# Substitutions in a nanobody against PorC

The target is pyruvate synthase subunit PorC from Eubacteriales: MEKQFVFAGFGGQGILTTGLIIAHIGAMQDKEVTWIPSYGAEMRGGTANCTVKISDDLIGSPFVKKIDILIAMNQPSIDKFLPQMSDDGLILVNSSIIKKVPQKGNIKVVEIPAAEVCEKISYARGTNICIIGALAACTDLFDKECYEEGIRHYFAKKPQFHENNLAAFWAGYEYVAKG

The starting nanobody, numbered sequentially rather than by an antibody scheme, is: EVQLVESGGGLVQPGGSLRLSCAASGFTFSKHAMYWVRQAPGKGLEWVATISKKGTKTYYVDSVKGRFTISRDNAKKSLYLQMNSLRAEDTAVYYCARFLHIKPDEPVELPGYMYRGQGTLVTVSS

This is the structural model for those sequences.
Amino acid sequence: MEKQFVFAGFGGQGILTTGLIIAHIGAMQDKEVTWIPSYGAEMRGGTANCTVKISDDLIGSPFVKKIDILIAMNQPSIDKFLPQMSDDGLILVNSSIIKKVPQKGNIKVVEIPAAEVCEKISYARGTNICIIGALAACTDLFDKECYEEGIRHYFAKKPQFHENNLAAFWAGYEYVAKG
Amino acid sequence: EVQLVESGGGLVQPGGSLRLSCAASGFTFSKHAMYWVRQAPGKGLEWVATISKKGTKTYYVDSVKGRFTISRDNAKKSLYLQMNSLRAEDTAVYYCARFLHIKPDEPVELPGYMYRGQGTLVTVSS
């Protein structure tokens, strides 16, 4: 099994870190993992992205051919990456920011209003972790406990945020699991 | 400090052969899969080949299968690319590369997602 992710949005939205956390979780589950931040001509214009591959086997190309899962934080990222998506791909969008996703093929769209969800738990800074929770709920990549363990491990040197980070993860997870 | 130094490029006629070398230092070479990537004039980076840390598994982009062979010598900390039956479309700067390896018992380092050298130019022309 090999899964190819793109995390995309504006610079400063924590998209590179979000991708690193997912890559970290994959590595903790003994998978082969690559992580590559913004690459190629489209880096200009305020769009930032990273690509993550997670595989049971040695990863041949570290570059994404077809996107399995697109995590989008702004409209330009959808416009740019939608043509590169697998026919059965998944788009996870932050619907606090993105209002419309064009229909294309069999691509599944999952929305998470990450800002509103995190505001309800008084942790507005947790939107990226909330989005990871949404991802966990709408995919069959890892057990939800694997995400908890990975988040704890990734932030091991910042334990003061542990409770809030897990709350954000579960809020995002529950939002998607109930919808 | 991770360092990768490519060599062996040059001008060659279509159908010819070249052997690229890459000298590695500053990391435990034998614990990392290694890659060749290339960049044609005015184009982005293209993946060419991958070799596992022990050298037992190899992968190639379709356009070079049967013509290129990736190999490594862990004792010499060296990576190689034998290029046969070269075509004009193979003209590019070739880089050896190592990508970030994430281990659960190590801190996540920023940045340095891909380590590569300055590259070696291969020109395939009549």
């Amino acid at each position: 099994m090999e899964k190819q992710f793109v995390f995309a949005g504006f610079g400063g939205q924590g998209i590179l870190t979000t991708g690193l956390i997912i890559a970290h979780i994959g590595a903790m589950q003994d998978k082969e993992v690559t992580w590559i931040p913004s690459y190629g001509a489209e880096m200009r214009g305020g769009t930032a992205n990273c690509t993550v591959k997670i595989s049971d086997d040695l990863i041949g190309s570290p570059f994404v051919k077809k996107i399995d899962i697109l995590i989008a934080m702004n409209q330009p990222s959808i416009d740019k990456f939608l043509p590169q998506m697998s026919d059965d791909g998944l788009i996870l969008v932050n619907s606090s920011i993105i209002k419309k996703v064009p229909q294309k093929g069999n691509i599944k769209v999952v929305e998470i209003p990450a800002a509103e969800v995190c505001e309800k738990i008084s942790y507005a800074r947790g939107t990226n972790i909330c989005i990871i929770g949404a991802l966990a709920a709408c995919t069959d990549l890892f057990d939800k406990e694997c995400y908890e363990e990975g988040i704890r491990h990734y932030f091991a040197k910042k334990p003061q945020f542990h409770e809030n980070n897990l709350a954000a993860f579960w809020a995002g997870y529950e939002y998607v699991a109930k919808g | 400090e991770v360092q990768l130094v490519e060599s062996g490029g040059g001008l060659v006629q279509p159908g010819g052969s070249l052997r690229l070398s890459c000298a590695a230092s500053g990391f435990t070479f034998s614990k990392h899969a290694m890659y060749w990537v290339r960049q044609a004039p005015g184009k982005g980076l293209e993946w060419v080949a991958t070799i596992s840390k022990k050298g037992t598994k190899t992968y190639y982009v379709d356009s070079v299968k049967g013509r290129f062979t990736i190999s490594r010598d862990n004792a010499k900390k060296s990576l190689y690319l034998q290029m046969n039956s070269l075509r004009a479309e193979d003209t590019a700067v070739y880089y050896c590369a190592r990508f970030l390896h994430i281990k659960p018992d190590e801190p996540v380092e920023l940045p340095g997602y891909m380590y590569r050298g300055q590259g070696t130019l291969v020109t395939v022309s009549s």

All structures and outcomes here are computed predictions, and none has been checked by experiment.

## Y113H

The binder with Y113H should bind about as avidly as the starting design, our first baseline. In the binder's CDR3, Y113 rests against target W35, I36 and P37, whereas the smaller histidine only grazes target P37. Losing that packing costs little, which suggests that it is not essential. The baseline keeps tyrosine.

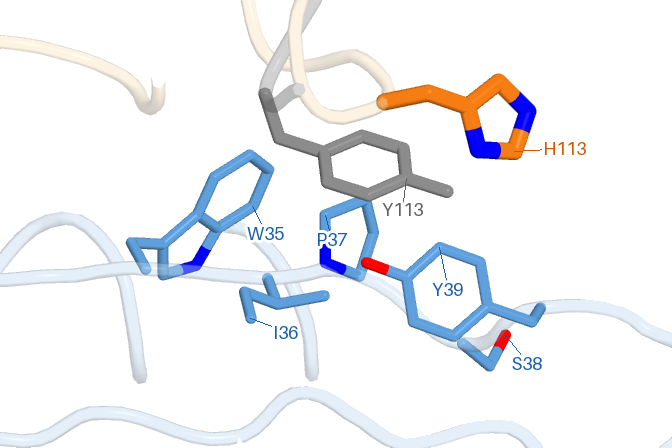
Y113H is shown with the old side chain in gray, the new one in orange and target W35 to Y39 in blue. In every panel, a dashed line is a polar contact in that particular model; a bond that most other predictions lack is treated as absent in the text.

## T50Y

Between the baseline and the T50Y mutant, the better predicted binder is the baseline. T50, in CDR2, lies against target L58 and G60 and hydrogen-bonds to the G60 backbone. The mutant cannot be placed reliably on the target. Tyrosine is probably too large for a position so close to the target's main chain.

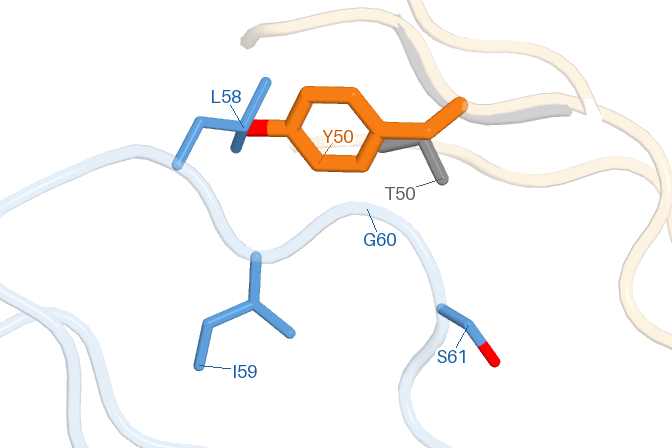
T50Y is laid onto the baseline pose beside target L58, I59, G60 and S61.

## Y35V/I102L

Y35V/I102L is predicted to be detrimental to binding. In CDR1, binder Y35 hydrogen-bonds to the backbone of target I59 and touches target P62, while I102 in CDR3 meets the target helix at A23, H24 and A27. Valine cannot make that hydrogen bond, and leucine presents a different shape to the helix. Either could matter, but the mutant has no dependable pose to inspect.

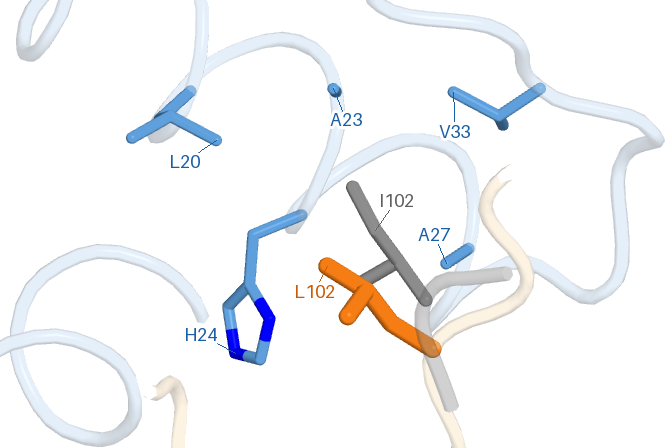
I102L is shown near target L20, A23, H24, A27 and V33.

## Y35M/T50Y

With Y35M/T50Y, the binder's predicted affinity falls. Methionine lacks the hydroxyl that binder Y35 offers to the target backbone, and tyrosine again puts bulk beside target G60. The binding pose is uncertain. Since T50Y is unfavorable alone, this mutant says little about methionine itself.

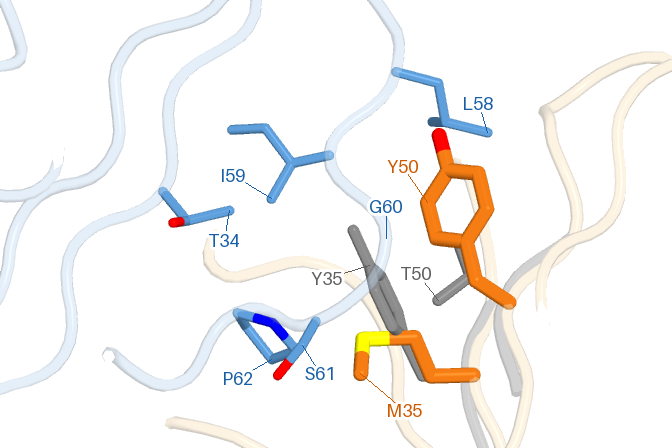
Y35M and T50Y are laid onto the baseline pose near target T34 and L58 to P62.

## T50H/Y113F

T50H/Y113F is expected to yield a looser binder, again without a trustworthy pose. Phenylalanine keeps the ring of binder Y113 and drops its hydroxyl, while histidine brings a ring to binder position 50. Crowding against the target loop would fit the T50Y result, although neither substitution is tested alone.

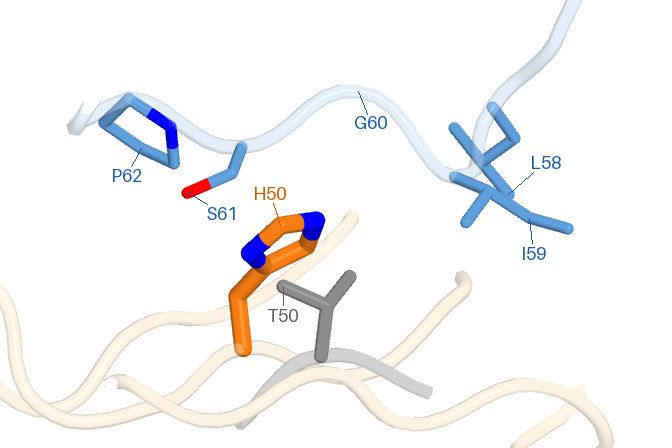
T50H is shown beside the target loop from L58 to P62.

## P104A

P104A appears inconsequential for predicted binding. In CDR3, P104 makes a backbone hydrogen bond to target H153, whereas alanine instead leans on target M28. One contact may compensate for the other, and the starting design remains the baseline.

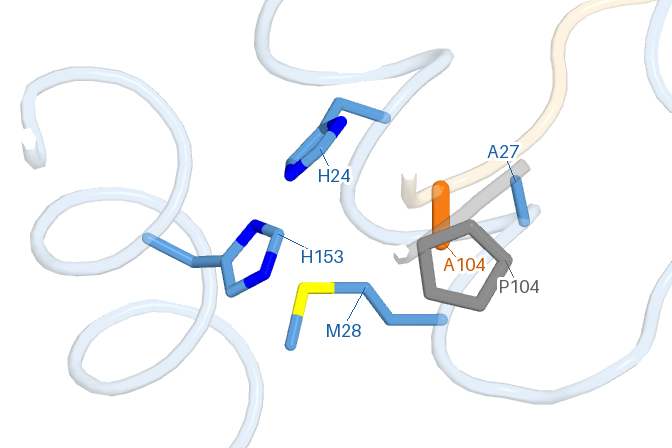
P104A is shown near target H24, A27, M28 and H153.

## I102V

The binder with I102V should bind more avidly than the baseline. Valine, one carbon smaller, stays against target H24 and A27 but gives up A23. The contacts alone do not explain the gain, though a compact branched side chain may sit more easily on this helix. I102V is carried forward.

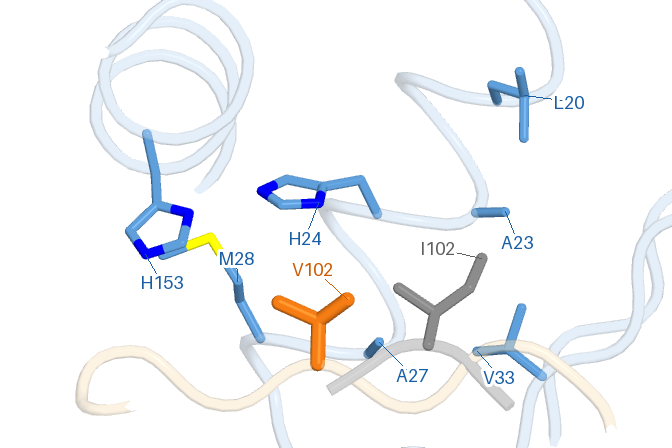
I102V is shown among target residues including A23, H24, A27 and M28.

## A33P

Of the new baseline and its A33P mutant, neither is predicted to be the better binder. In CDR1, A33 only brushes target E32 and L58, while proline settles against L58.

The pose also moves. Binder F99, H101 and V102 gain contacts with target F63, T34 and A23, respectively, while binder S52, F99 and V102 lose theirs with target L58, T34 and H24. These exchanges seem to cancel, so the baseline stands.

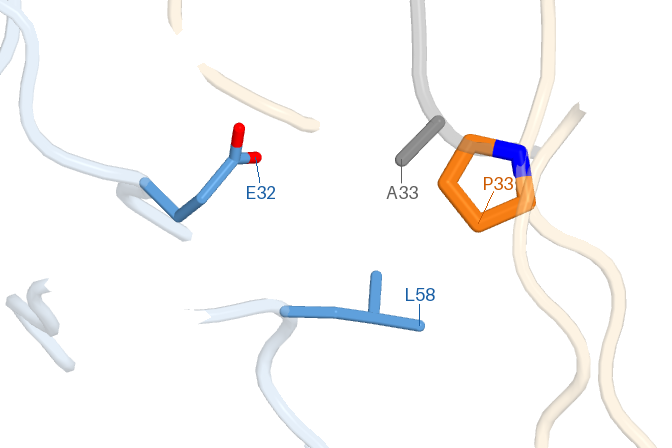
A33P is shown beside target E32 and L58.

## K103R

K103R is predicted to be neutral for binding. At this CDR3 position, lysine and arginine both carry a positive charge and only skim target H153, so the interface has little to distinguish them. Lysine stays.

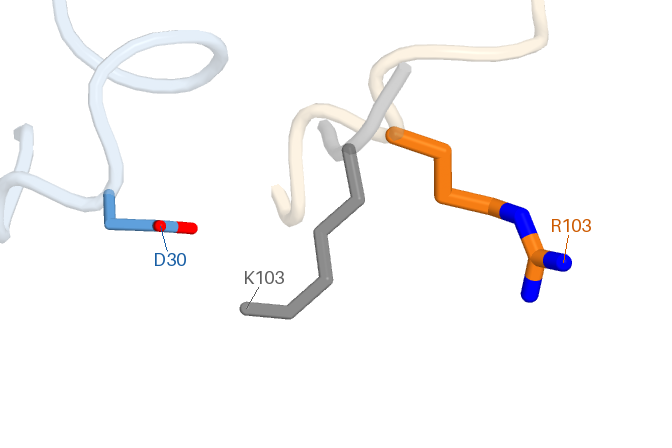
K103R is shown with target D30.

## A33P/P111V

When the binder receives A33P/P111V, its computed affinity falls. Binder P33 meets target L58, and the pose shifts with the same exchanges as for A33P alone. Position 111, in CDR3, has no lasting target contact as either residue. Because A33P alone is neutral, adding P111V seems to be the problem in this setting, for reasons the contacts do not reveal.

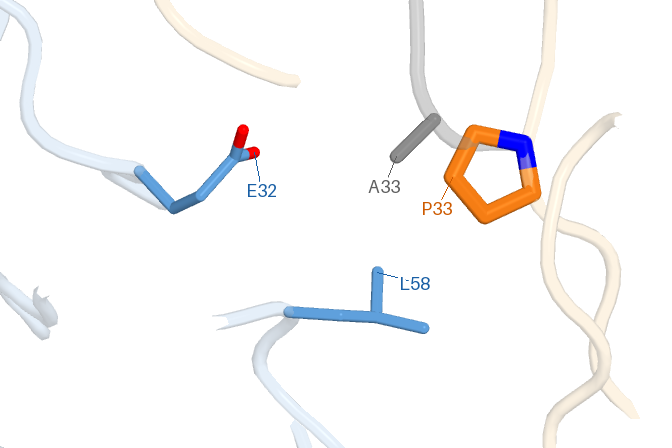
A33P, from the double mutant, is shown beside target E32 and L58.

## K103R/L110G

K103R/L110G yields a binder modelled as looser than the baseline. Binder R103 now grazes target H24 and A27, and glycine loses the faint contact of binder L110 with target Y154. In the shifted pose, binder V102 gains target A23 and V33, and binder P104 gains target A27. Meanwhile binder F99 leaves target T34, and binder V108 leaves target H24.

K103R alone is neutral, which points to the added glycine, perhaps through a more flexible CDR3. Neither substitution is kept.

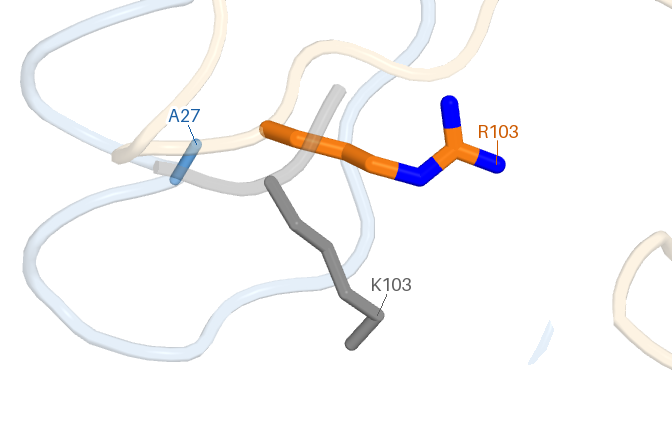
K103R is shown near target A27, with the old binder laid onto the new pose.

## I51M/Y113R

I51M/Y113R appears to make little difference to predicted binding. Position 51, in CDR2, scarcely reaches target L58 before or after. Arginine trades the packing of binder Y113 for a light touch on target W35. As with Y113H, that packing seems dispensable, and the baseline is unchanged.

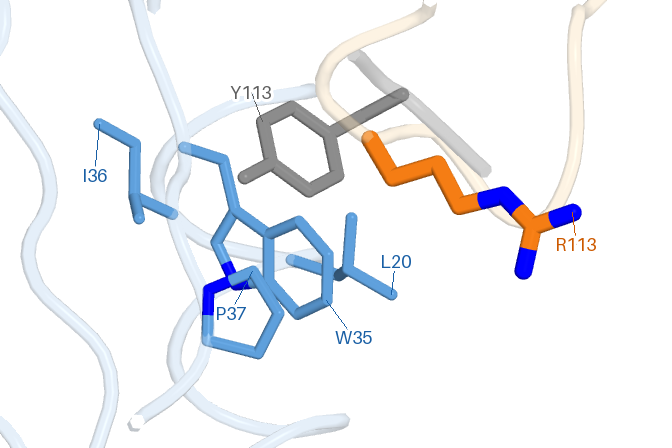
Y113R is shown near target L20, W35, I36 and P37.

## P111V

The binder with P111V alone should bind more avidly than the baseline. Neither residue holds a steady contact with the target, but binder V102 now reaches target M28. The benefit may be indirect, with the removal of proline letting CDR3 settle differently. The same substitution is unfavorable alongside A33P, so its effect depends on context. The baseline becomes I102V/P111V.

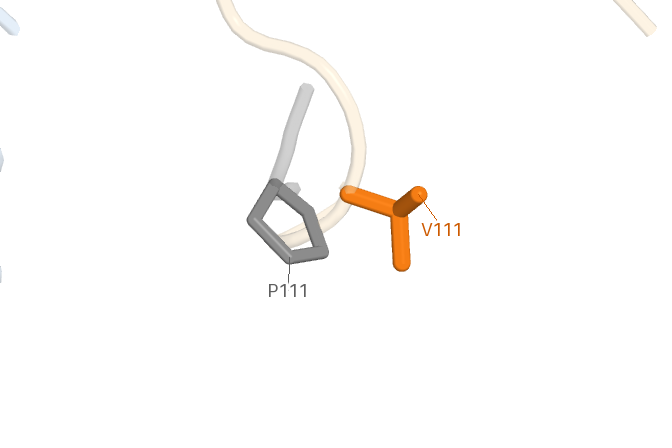
P111V is shown with no target residue close enough to draw.

## I51R/Y113F

Comparing the baseline with the I51R/Y113F mutant, the prediction favors the baseline. Binder R51, like isoleucine, hardly meets target L58. Binder Y113 lies against target L20 and W35 in this baseline, whereas phenylalanine contacts target I36. The pose moves, and binder V102 loses target M28. That loss may contribute, but neither substitution can be singled out.

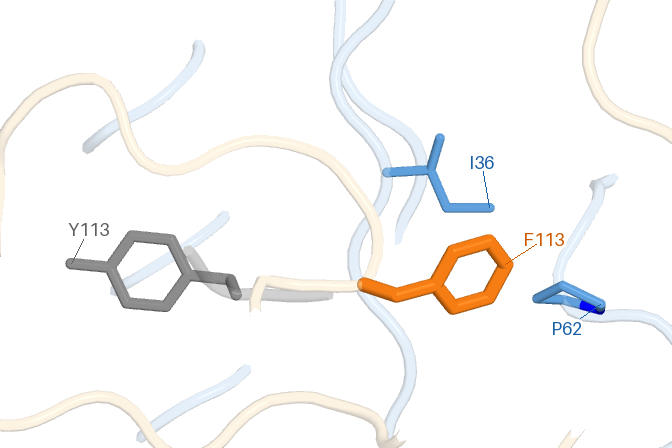
Y113F is shown near target I36 and P62, with the old binder laid onto the new pose.

## A33P/G112P

A33P/G112P is predicted to be beneficial for binding. Binder P33 again rests on target L58, with the same contact exchanges as before, while position 112 in CDR3 makes no stable target contact either way.

This mutant differs from the unfavorable A33P/P111V mutant only by G112P, so that proline makes the difference in this background. It may restore backbone rigidity lost with P111V. Both substitutions join the baseline.

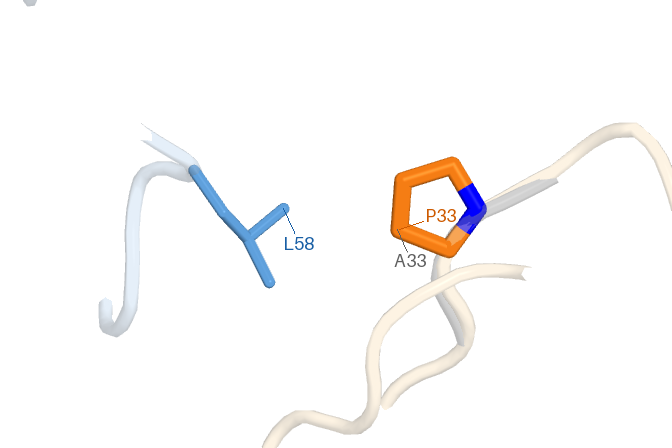
A33P is shown beside target L58, with the old binder laid onto the new pose.

## F99Y/Y113K

With F99Y/Y113K, predicted affinity falls sharply, and no reliable pose emerges. In the baseline's CDR3, F99 nestles against target I36, P62 and F63, and Y113 against target I36 and P37. Bringing a hydroxyl and a charge to this nonpolar surface could be costly. The earlier tolerance of histidine and arginine at position 113 casts suspicion on F99Y, but does not isolate it.

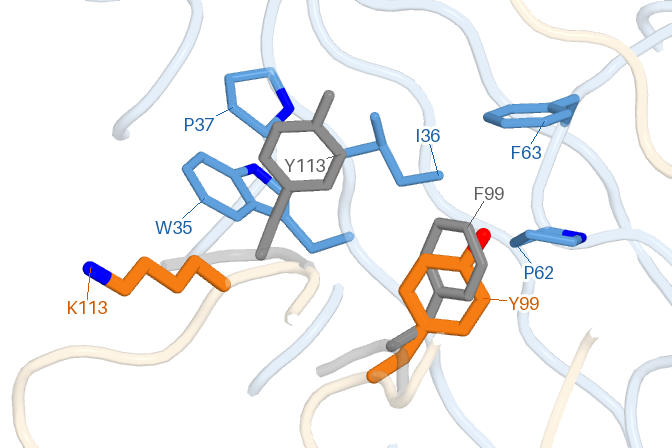
F99Y and Y113K are laid onto the baseline pose near target W35, I36, P37, P62 and F63.

## T50A/L110G

T50A/L110G is expected to yield a tighter binder, and both substitutions are kept. Binder A50 still contacts target L58 and G60, though threonine's hydrogen bond is gone. Binder position 110 has no persistent target contact before or after.

Elsewhere, binder S52 regains target L58, and binder K57 forms a salt bridge with target D57, while binder F99 and Y113 lose target I36 and P37, respectively. A smaller residue at position 50 may let CDR2 fit the target loop more closely, but the credit belongs to the pair.

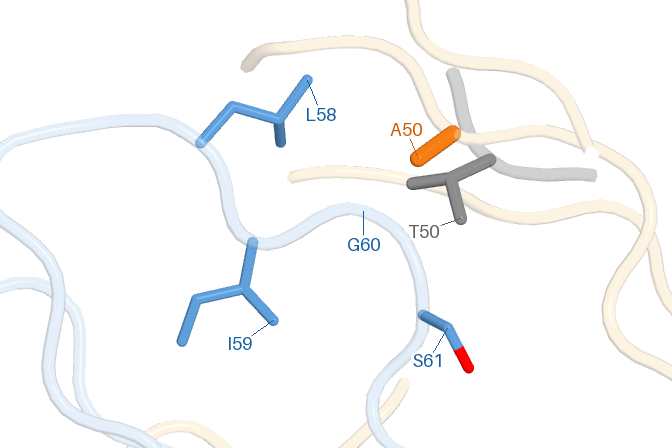
T50A is shown beside target L58, I59, G60 and S61.

## What the target wants from a binder

The best design carries A33P/T50A/I102V/L110G/P111V/G112P. Its interface is confidently modelled, and it is predicted to bind far better than the start.

Its sequence is: EVQLVESGGGLVQPGGSLRLSCAASGFTFSKHPMYWVRQAPGKGLEWVAAISKKGTKTYYVDSVKGRFTISRDNAKKSLYLQMNSLRAEDTAVYYCARFLHVKPDEPVEGVPYMYRGQGTLVTVSS

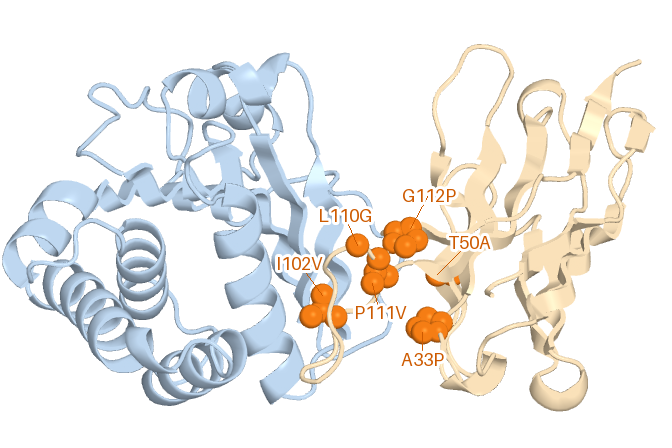
The final complex shows the target in pale blue, the binder in pale orange and the side chains that differ from the start as orange spheres.

The predictions favor a close fit to the target loop from D57 to F63. On the binder, aromatic Y35 and W47 hydrogen-bond to that loop's backbone and cover target P62. Compact P33, A50 and S52 gather around target L58, while binder K57 and Y59 offer a positive charge and a hydrogen bond to target D57.

In CDR3, they favor mostly nonpolar contacts: F99 on target P62 and F63, P104 on target A27 and M28, and V108 on target L20. The small, branched V102 meets target A23 and V33 and pairs its backbone with that of V33. Binder H101 touches target T34, and binder D105 hydrogen-bonds to target H153. Binder position 113 seems more forgiving.

The predictions disfavor rings at binder position 50 and, on the weaker evidence of double mutants, replacing Y35 or adding a hydroxyl to F99. Binder positions 110 to 112 matter despite lacking steady target contacts, and their substitutions are favored only in particular combinations.